Changing a minibinder against the LRP3 CUB domain

The target is the CUB domain of human low-density lipoprotein receptor-related protein 3 (LRP3).

Target sequence: CGRRLGSFYGSFASPDLFGAARGPSDLHCTWLVDTQDSRRVLLQLELRLGYDDYVQVYEGLGERGDRLLQTLSYRSNHRPVSLEAAQGRLTVAYHARARSAGHGFNATYQVK

Starting binder sequence: SGELIQKLMDLIIDIADEMGLSESVRDQIYDVFDELVEAFDDGFDKKSLKKVMKKAKKQFKKLDKNKGGTFTRFYDALTSSPKFKKLLN

Computed backbone of the complex, before any changes:
């Protein structure tokens, strides 16, 4: 799950945002944002994560540990989250535990 | 098992917001509950919730140095909440 996005602005969301039952396996979804522009990209997140779910945001394309900007947890639920990445590229990874009671996330991004 | 924990943590966040607590105070509250909840490895039920609340009360008193400060007021606000009482039913 997840996809590549190439526009200067856009939106995406975790699957099953509205309470779909989770299967017996952990979920790992990845979104790759490549605006093909050298400006910074602003990412805005709205989180409804389950207790053991998390979102990791990386600068650039791919889930590289040395480019990790932030790991987001339930602690950021009900609050707007804003992050910026250089070079118009970022990666959002969503991790949900099997049978999670969470409702995932919604994201928007735009070149600044 | 995750559903009860989810509802508890959502309520904790809501109460902290209503009280206007600082980020530092919020992080200490979340740390207390994360530690206590992580001690349960076979599921989290209403019995587990009662145990967590008893232990949280003790830890909050220690954080206030038994002076009835911010952490004790948070505990009282949480446990007096209609939504919290609903979790125990």
């Amino acid at each position: 799950c997840g996809r590549r996005l190439g526009s200067f602005y856009g939106s995406f969301a975790s699957p099953d945002l509205f309470g779909a039952a989770r299967g017996p396996s952990d979920l790992h979804c990845t979104w790759l944002v490549d605006t093909q522009d050298s400006r910074r990209v602003l990412l805005q997140l709205e989180l409804r994560l389950g207790y053991d779910d998390y979102v990791q945001v990386y600068e650039g394309l791919g889930e590289r540990g040395d480019r990790l900007l932030q790991t987001l947890s339930y602690r950021s639920n009900h609050r707007p989250v804003s992050l910026e990445a250089a070079q118009g590229r970022l990666t959002v990874a969503y991790h949900a535990r099997a049978r999670s009671a969470g409702h995932g996330f919604n994201a928007t991004y735009q070149v600044k | 098992s995750g559903e009860l924990i989810q509802k508890l943590m959502d309520l904790i966040i809501d109460i902290a917001d209503e009280m206007g607590l600082s980020e530092s105070v919020r992080d200490q509250i979340y740390d207390v509950f994360d530690e206590l909840v992580e001690a349960f490895d076979d599921g989290f039920d209403k019995k587990s919730l009662k145990k967590v609340m008893k232990k949280a009360k003790k830890q909050f008193k220690k954080l206030d140095k038994n002076k009835g400060g911010t952490f004790t007021r948070f505990y009282d606000a949480l446990t007096s909440s209609p939504k919290f009482k609903k979790l125990l039913n």

All structures and outcomes here are computed rather than measured, so real binding may differ.

Q: What verdict would you give D34P in the starting binder?

A: Very unfavourable; predicted binding falls sharply. D34, in the binder's second helix, hydrogen-bonds to and rests against the target's Y51 and Y74, and forms a salt bridge with its R75. Proline lacks that polar chemistry and tends to disrupt helices, and the candidate has no reliable docked position. The starting design remains the parent, the best so far, on which changes are made.

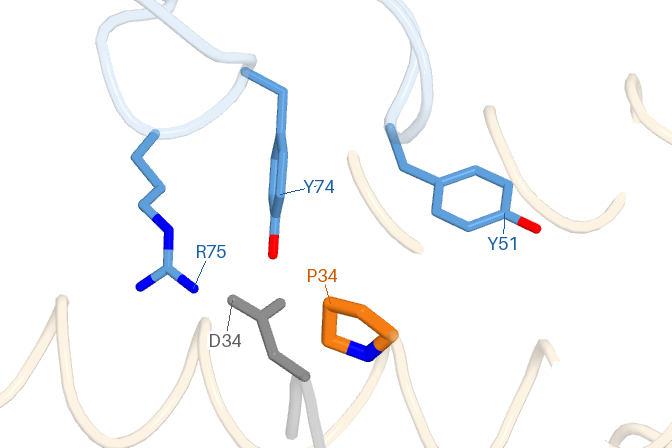
D34P near the target's Y51, Y74 and R75, with the old side chain gray, the new one orange and target residues blue. Each close-up shows one of several predicted models, with close polar atoms joined by dashes; only those that persist from model to model count as bonds in the text.

Q: How would binding shift if the parent took on D34W?

A: It is predicted to weaken greatly, again with no dependable placement. Tryptophan suits a helix better than proline, so the shared problem is probably the loss of a small acid that fits among the target's tyrosines and arginine. The change is dropped.

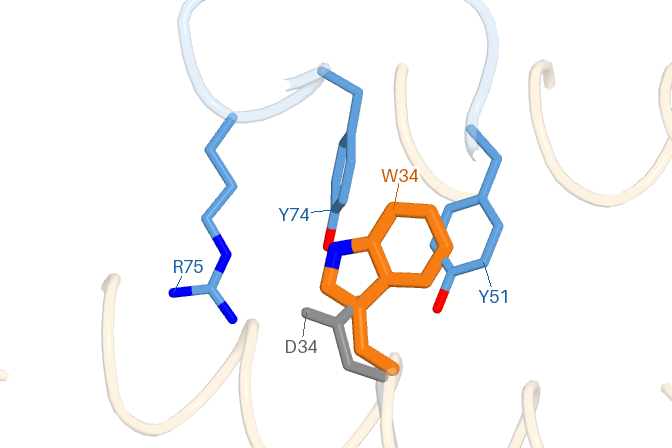
D34W overlaid on the parent's pose, with the target's Y51, Y74 and R75.

Q: Does the candidate with D10G and E23I hold onto the target as well as the parent?

A: Yes, about as well in the prediction. The binder's D10, in the first helix, only grazes target N77, and glycine makes no lasting contact. In the second helix, I23 lies against target R79 in place of E23's salt bridge. The binder repositions, and its D17 gains a hydrogen bond to target H78 while other contacts loosen, so gains may offset losses. Neither change is kept.

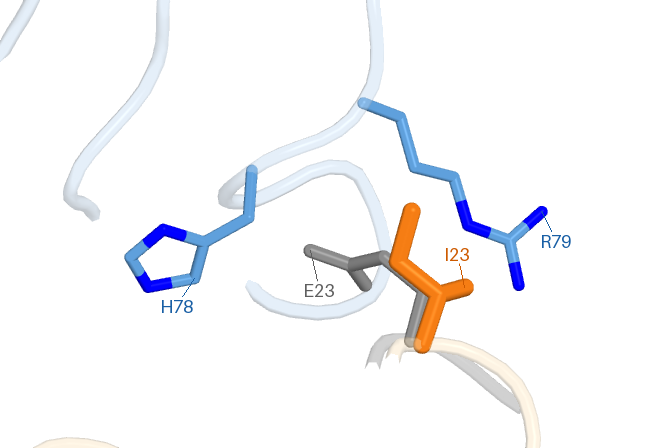
E23I beside the target's H78 and R79, with the parent overlaid on the new pose.

Q: Is pairing M9Q with D10K harmful or helpful to the complex?

A: Very harmful, as modelled, leaving no trustworthy pose. The binder's M9 lies against target Y51 and Y74, and polar glutamine is probably a poor substitute on those rings. D10K also reverses a charge near target N77, so the blame cannot be divided. Both are discarded.

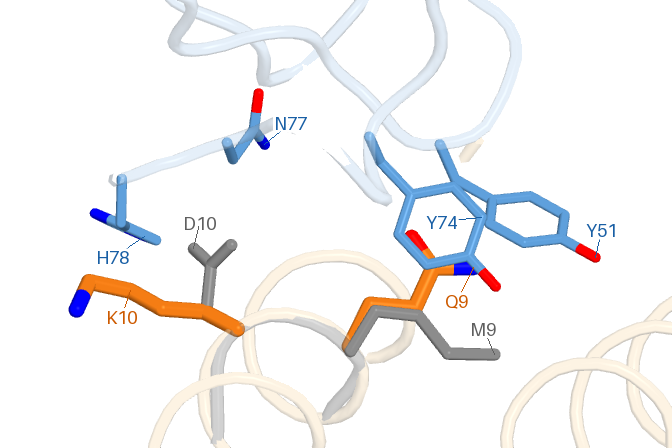
M9Q and D10K overlaid on the parent's pose, with the target's Y51, Y74, N77 and H78.

Q: Would E3D hurt the binder's grip?

A: No, predicted binding holds steady. E3, near the start of the first helix, has no persistent contact, and the shorter acid merely brushes target A101. This position seems peripheral, and the parent stands.

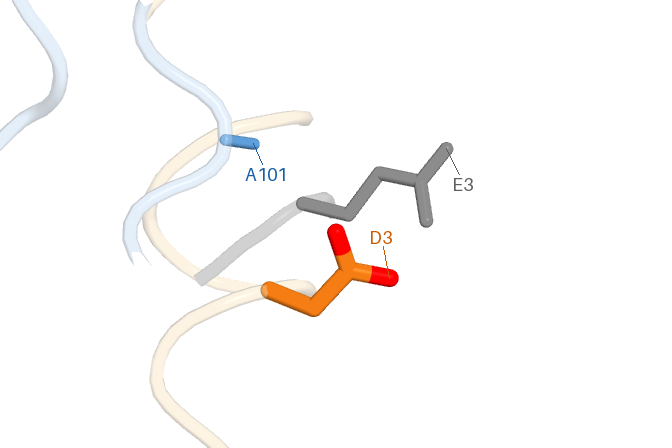
E3D with the target's A101.

Q: How would you rate Q6N for binding?

A: Favourable; predicted binding goes up. The binder's Q6 sits against target G50 and hydrogen-bonds to the backbone of L49 and Y51. Asparagine keeps the G50 contact and the Y51 bond but gives up the bond to L49. The shorter amide may sit more comfortably on this loop, though the contacts do not explain the gain. This candidate becomes the parent.

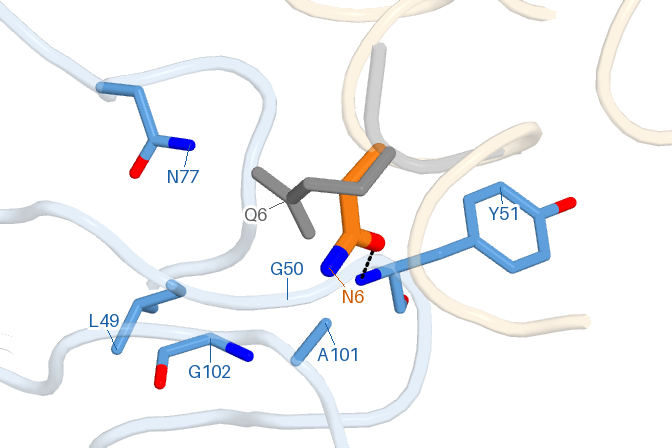
Q6N beside the target's L49, G50, Y51 and A101.

Q: How would binding shift with I13V and Y30I together?

A: It would likely weaken a great deal. Binder position 13 goes from touching target Y74 and R75 to touching Y74 and H78. Position 30 loses its ring, though it keeps R75 and adds Y74. Meanwhile the binder's D27 loses its salt bridge to R75, and D34 no longer nestles against the target tyrosines. The smaller side chains may unsettle this central patch, but neither is tested alone. Both are dropped.

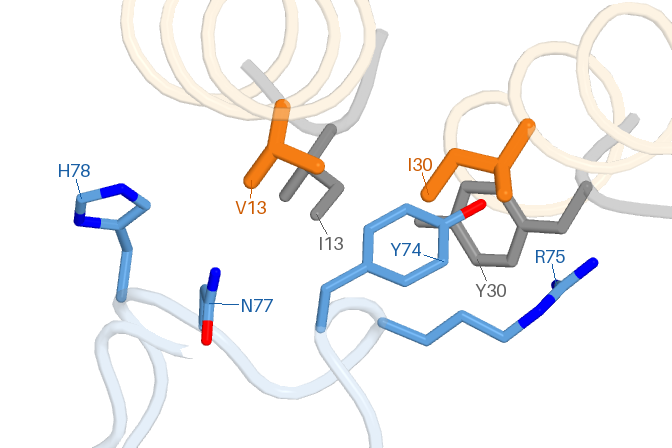
I13V and Y30I with the target's Y74, R75, N77 and H78.

Q: Does the D27N candidate hold on as well as the parent?

A: Yes, just as well by prediction. The neutral amide gives up D27's salt bridge and scarcely reaches target R75, while the binder's D17 picks up a salt bridge to target R79. D27 appears dispensable, perhaps because the binder has other acids near R75. The parent is unchanged.

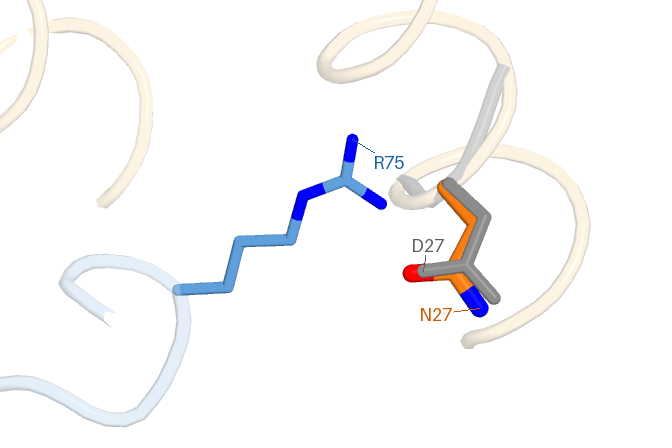
D27N beside the target's R75.

Q: Are E23I and D27S together harmful or helpful?

A: Neither; the computed effect is roughly neutral. Both salt bridges go, with I23 leaning on target R79 and S27 hardly meeting R75. The binder shifts: its I5 and N6 lose contacts at target G50 and Y51, while its D10 hydrogen-bonds to the backbone of Y51 and A101. That rearrangement may compensate. Neither change is adopted.

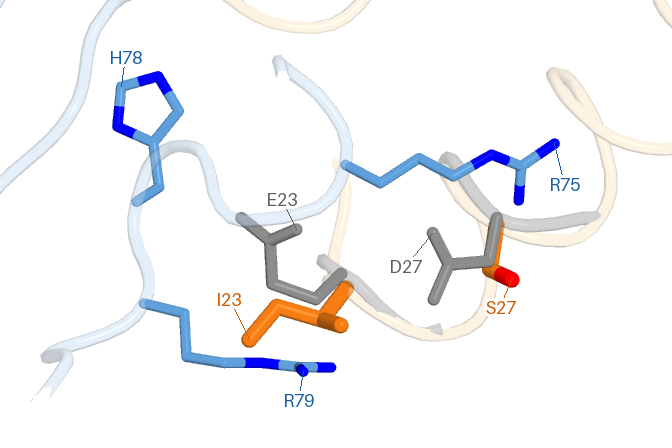
E23I and D27S near the target's R75, H78 and R79, with the parent overlaid on the new pose.

Q: Would I5V with D34N hurt the grip?

A: Yes, predicted binding weakens severely, and no convincing pose emerges. Valine shortens a binder side chain that rests on target Y51. Asparagine keeps D34's shape but removes the charge that pairs with target R75. This fits a need for the acid, although I5V may contribute. Both are set aside.

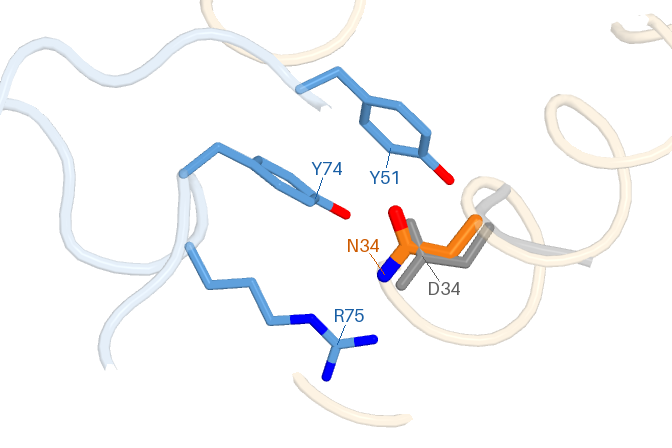
D34N overlaid on the parent's pose, with the target's Y51, Y74 and R75.

Q: What is the verdict on N6D with R26L?

A: Unfavourable; modelled binding goes down. D6 keeps asparagine's contact with target G50 and its hydrogen bond to the Y51 backbone. Leucine removes the binder's R26 from beside the similarly positive target R79, but makes little contact itself. The binder's Y30 gains target Y74 as I13 loses it. These contacts offer no clear cause, and the parent stays.

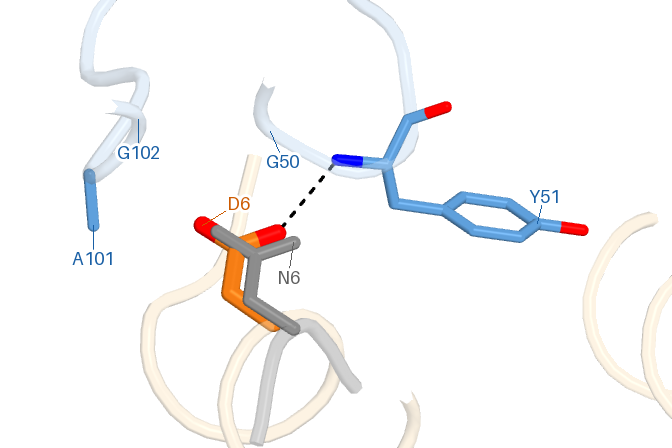
N6D with the target's G50, Y51, A101 and G102.

Q: How would binding shift with R26I alone?

A: It is expected to weaken. Isoleucine only skims target R79, and Y74 again passes from the binder's I13 to Y30. Removing an apparent charge clash therefore brings no predicted benefit. Arginine's reach or polar tip may be useful here, and its loss could also account for the previous result. R26 is retained.

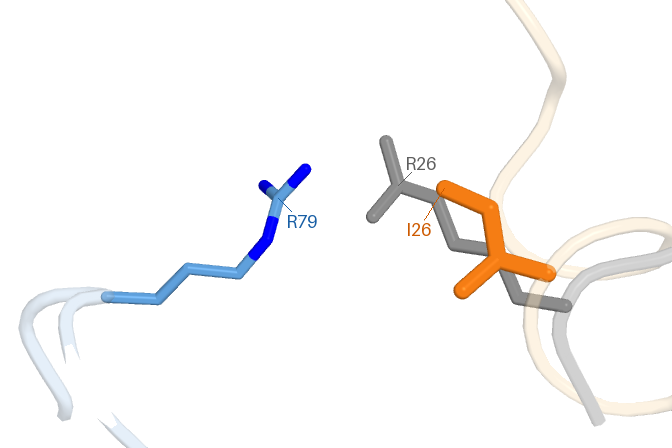
R26I beside the target's R79.

Q: Does a candidate with I5W and M9V hold on as well as the parent?

A: No, far less well in the prediction. Tryptophan maintains position 5's contact with target Y51. Valine at 9 reaches only Y74, where methionine spans both tyrosines, and the binder's I13 also loses Y74. A short, branched side chain may cover the rings poorly, though tryptophan's bulk could matter too. Neither carries forward.

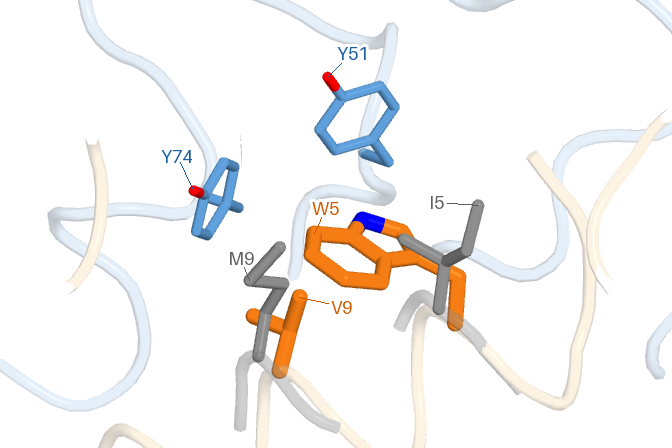
I5W and M9V with the target's Y51 and Y74.

Q: Is M9Q with D34G harmful or helpful?

A: Strongly harmful, as computed, with no credible docking. Both of the original binder residues engage target Y51 and Y74, so the candidate removes hydrophobic cover and hydrogen bonds from the same patch, along with the D34 salt bridge to R75. Either change might be enough, and both are dropped.

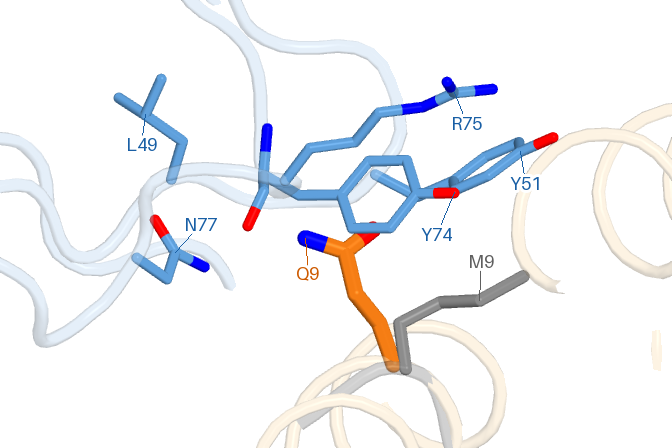
M9Q overlaid on the parent's pose, with the target's L49, Y51, Y74, R75 and N77.

Q: Would Y30F with D41R hurt the grip?

A: No, it is predicted to improve. Without its hydroxyl, the binder's ring at 30 lies against target Y74 as well as R75. Binder R26 settles against target R79, while I13 loses Y74. Position 41, in a binder loop, makes no consistent contact before or after. Phenylalanine is the more visible explanation, but the charge reversal may help too. Both enter the new parent.

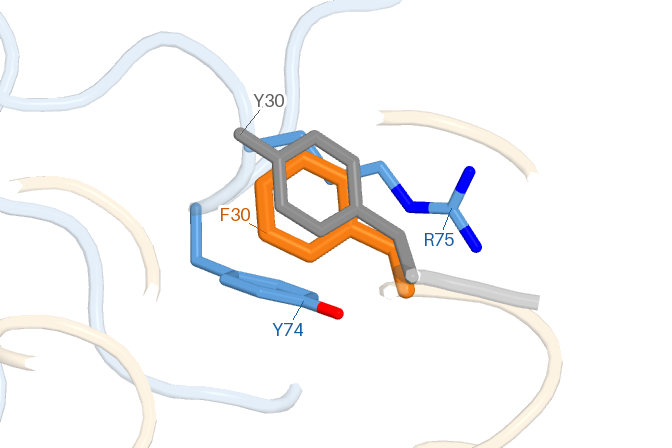
Y30F with the target's Y74 and R75.

Q: What verdict does D27N earn on this parent?

A: Neutral; predicted binding is flat. The salt bridge to target R75 again dwindles to a faint contact, while the binder's I13 regains target Y74. This charge appears optional in both backgrounds. The parent keeps D27.

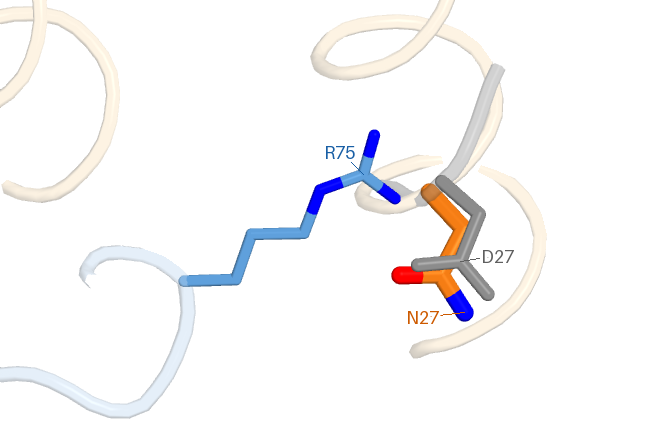
D27N next to the target's R75.

Q: How would binding shift if the parent took on N6M and D17K?

A: It would probably strengthen. The binder's N6 touches target G50 and A101 and hydrogen-bonds to the Y51 backbone. Methionine gives up that bond and A101, and spreads across G50, Y51 and Y74. D17 is only marginally in contact with target R79, and K17 finds no regular partner. Extra hydrophobic cover on the tyrosines is a plausible cause, though it is not isolated. This candidate becomes the parent.

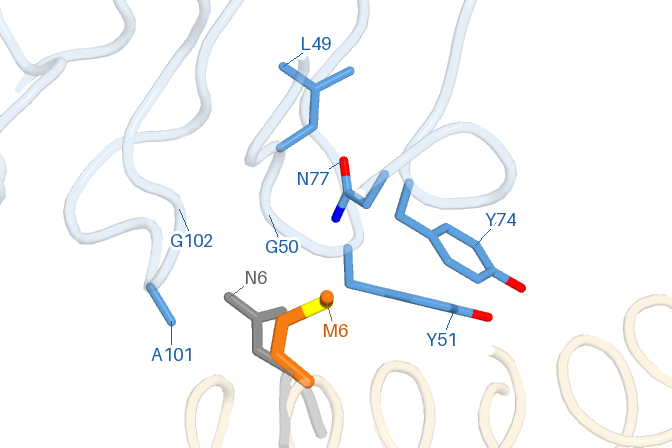
N6M with the target's G50, Y51, Y74 and A101.

Q: Does the candidate with E23L and R26F hold on as well as the parent?

A: No, its predicted hold is much weaker. Leucine replaces E23's salt bridge to target R79 with a glancing contact. In this parent, R26 lies along R79 and hydrogen-bonds to the backbone of target R75, and phenylalanine does neither. The binder's K17 gains a backbone hydrogen bond at target H78, while D10 loses its bond to that residue. The result fits the earlier costs of replacing R26, though E23L may add to it. Both are discarded.

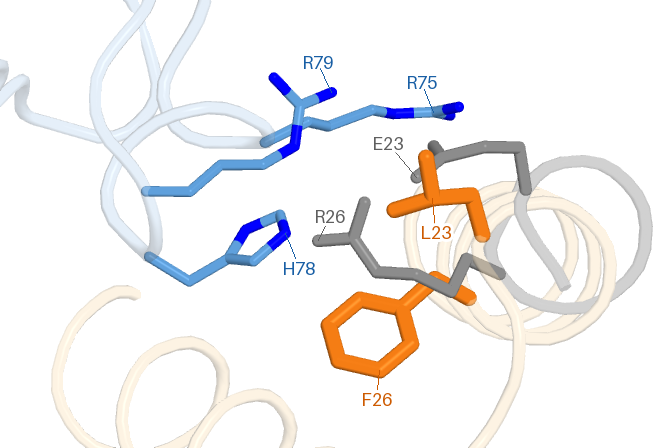
E23L and R26F with the target's R75, H78 and R79.

Q: Is E23V with F30Y harmful or helpful?

A: Very harmful, by prediction. Valine loses the salt bridge to target R79 and has no lasting contact. The restored tyrosine touches target R75 but not Y74, which the binder's I13 regains, and binder R26 loses its hold on R75 and R79. Since earlier candidates tolerate isoleucine at 23, losing the acid may not be the whole explanation. The parent stays.

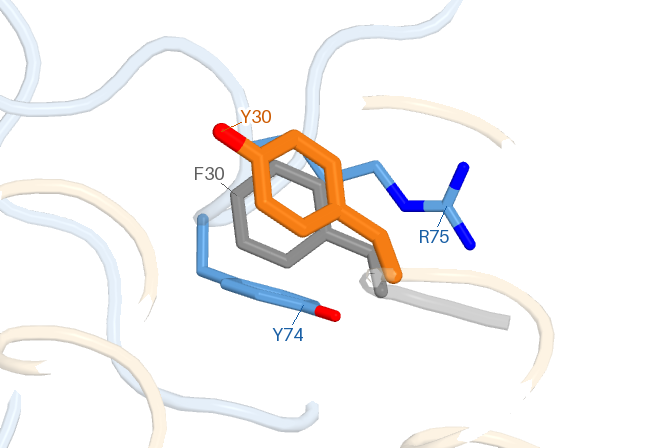
F30Y with the target's Y74 and R75.

The best design overall is the candidate that introduced N6M and D17K. Relative to the start it carries Q6M, D17K, Y30F and D41R, and it is predicted to bind far better, with a confidently modelled interface.

Final binder sequence: SGELIMKLMDLIIDIAKEMGLSESVRDQIFDVFDELVEAFRDGFDKKSLKKVMKKAKKQFKKLDKNKGGTFTRFYDALTSSPKFKKLLN

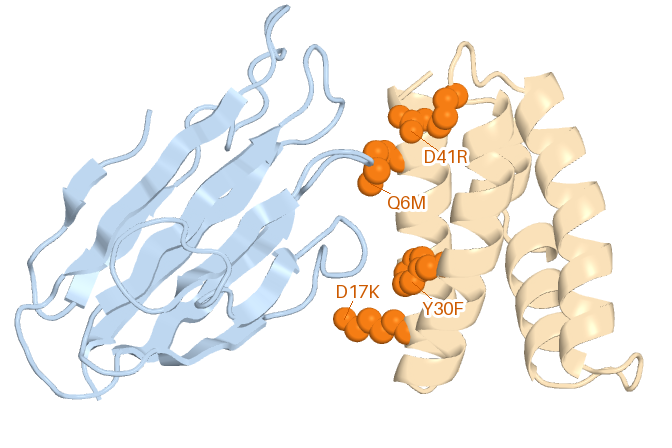
The whole final complex, with the target pale blue, the binder pale orange and side chains that differ from the start as orange spheres.

Q: What does this target want from a binder?

A: The predictions favor hydrophobic cover over the target's loop tyrosines, with a well-placed acid beside them. The binder's M6 and M9 span Y51 and Y74, I5 and V37 rest on Y51, and F30 lies against Y74 and R75. D34 hydrogen-bonds to both tyrosines and pairs with R75, and every candidate replacing it loses a reliable pose.

Around this center, the predictions favor keeping R26, which reaches the target's R75 backbone despite its like-charged neighbor R79. The binder's D27 and D31 pair with R75 and E23 with R79, although D27 is replaceable and E23 sometimes is. In the final model, binder D10 bonds to target H78, and R41 touches target Y51 and forms a salt bridge with D52.

The predictions argue against replacing D34 or putting hydrophobic side chains at 26. With less certainty, because those changes come in pairs, they also disfavor a polar or shorter residue at 9 and trimming positions 13 and 30 together.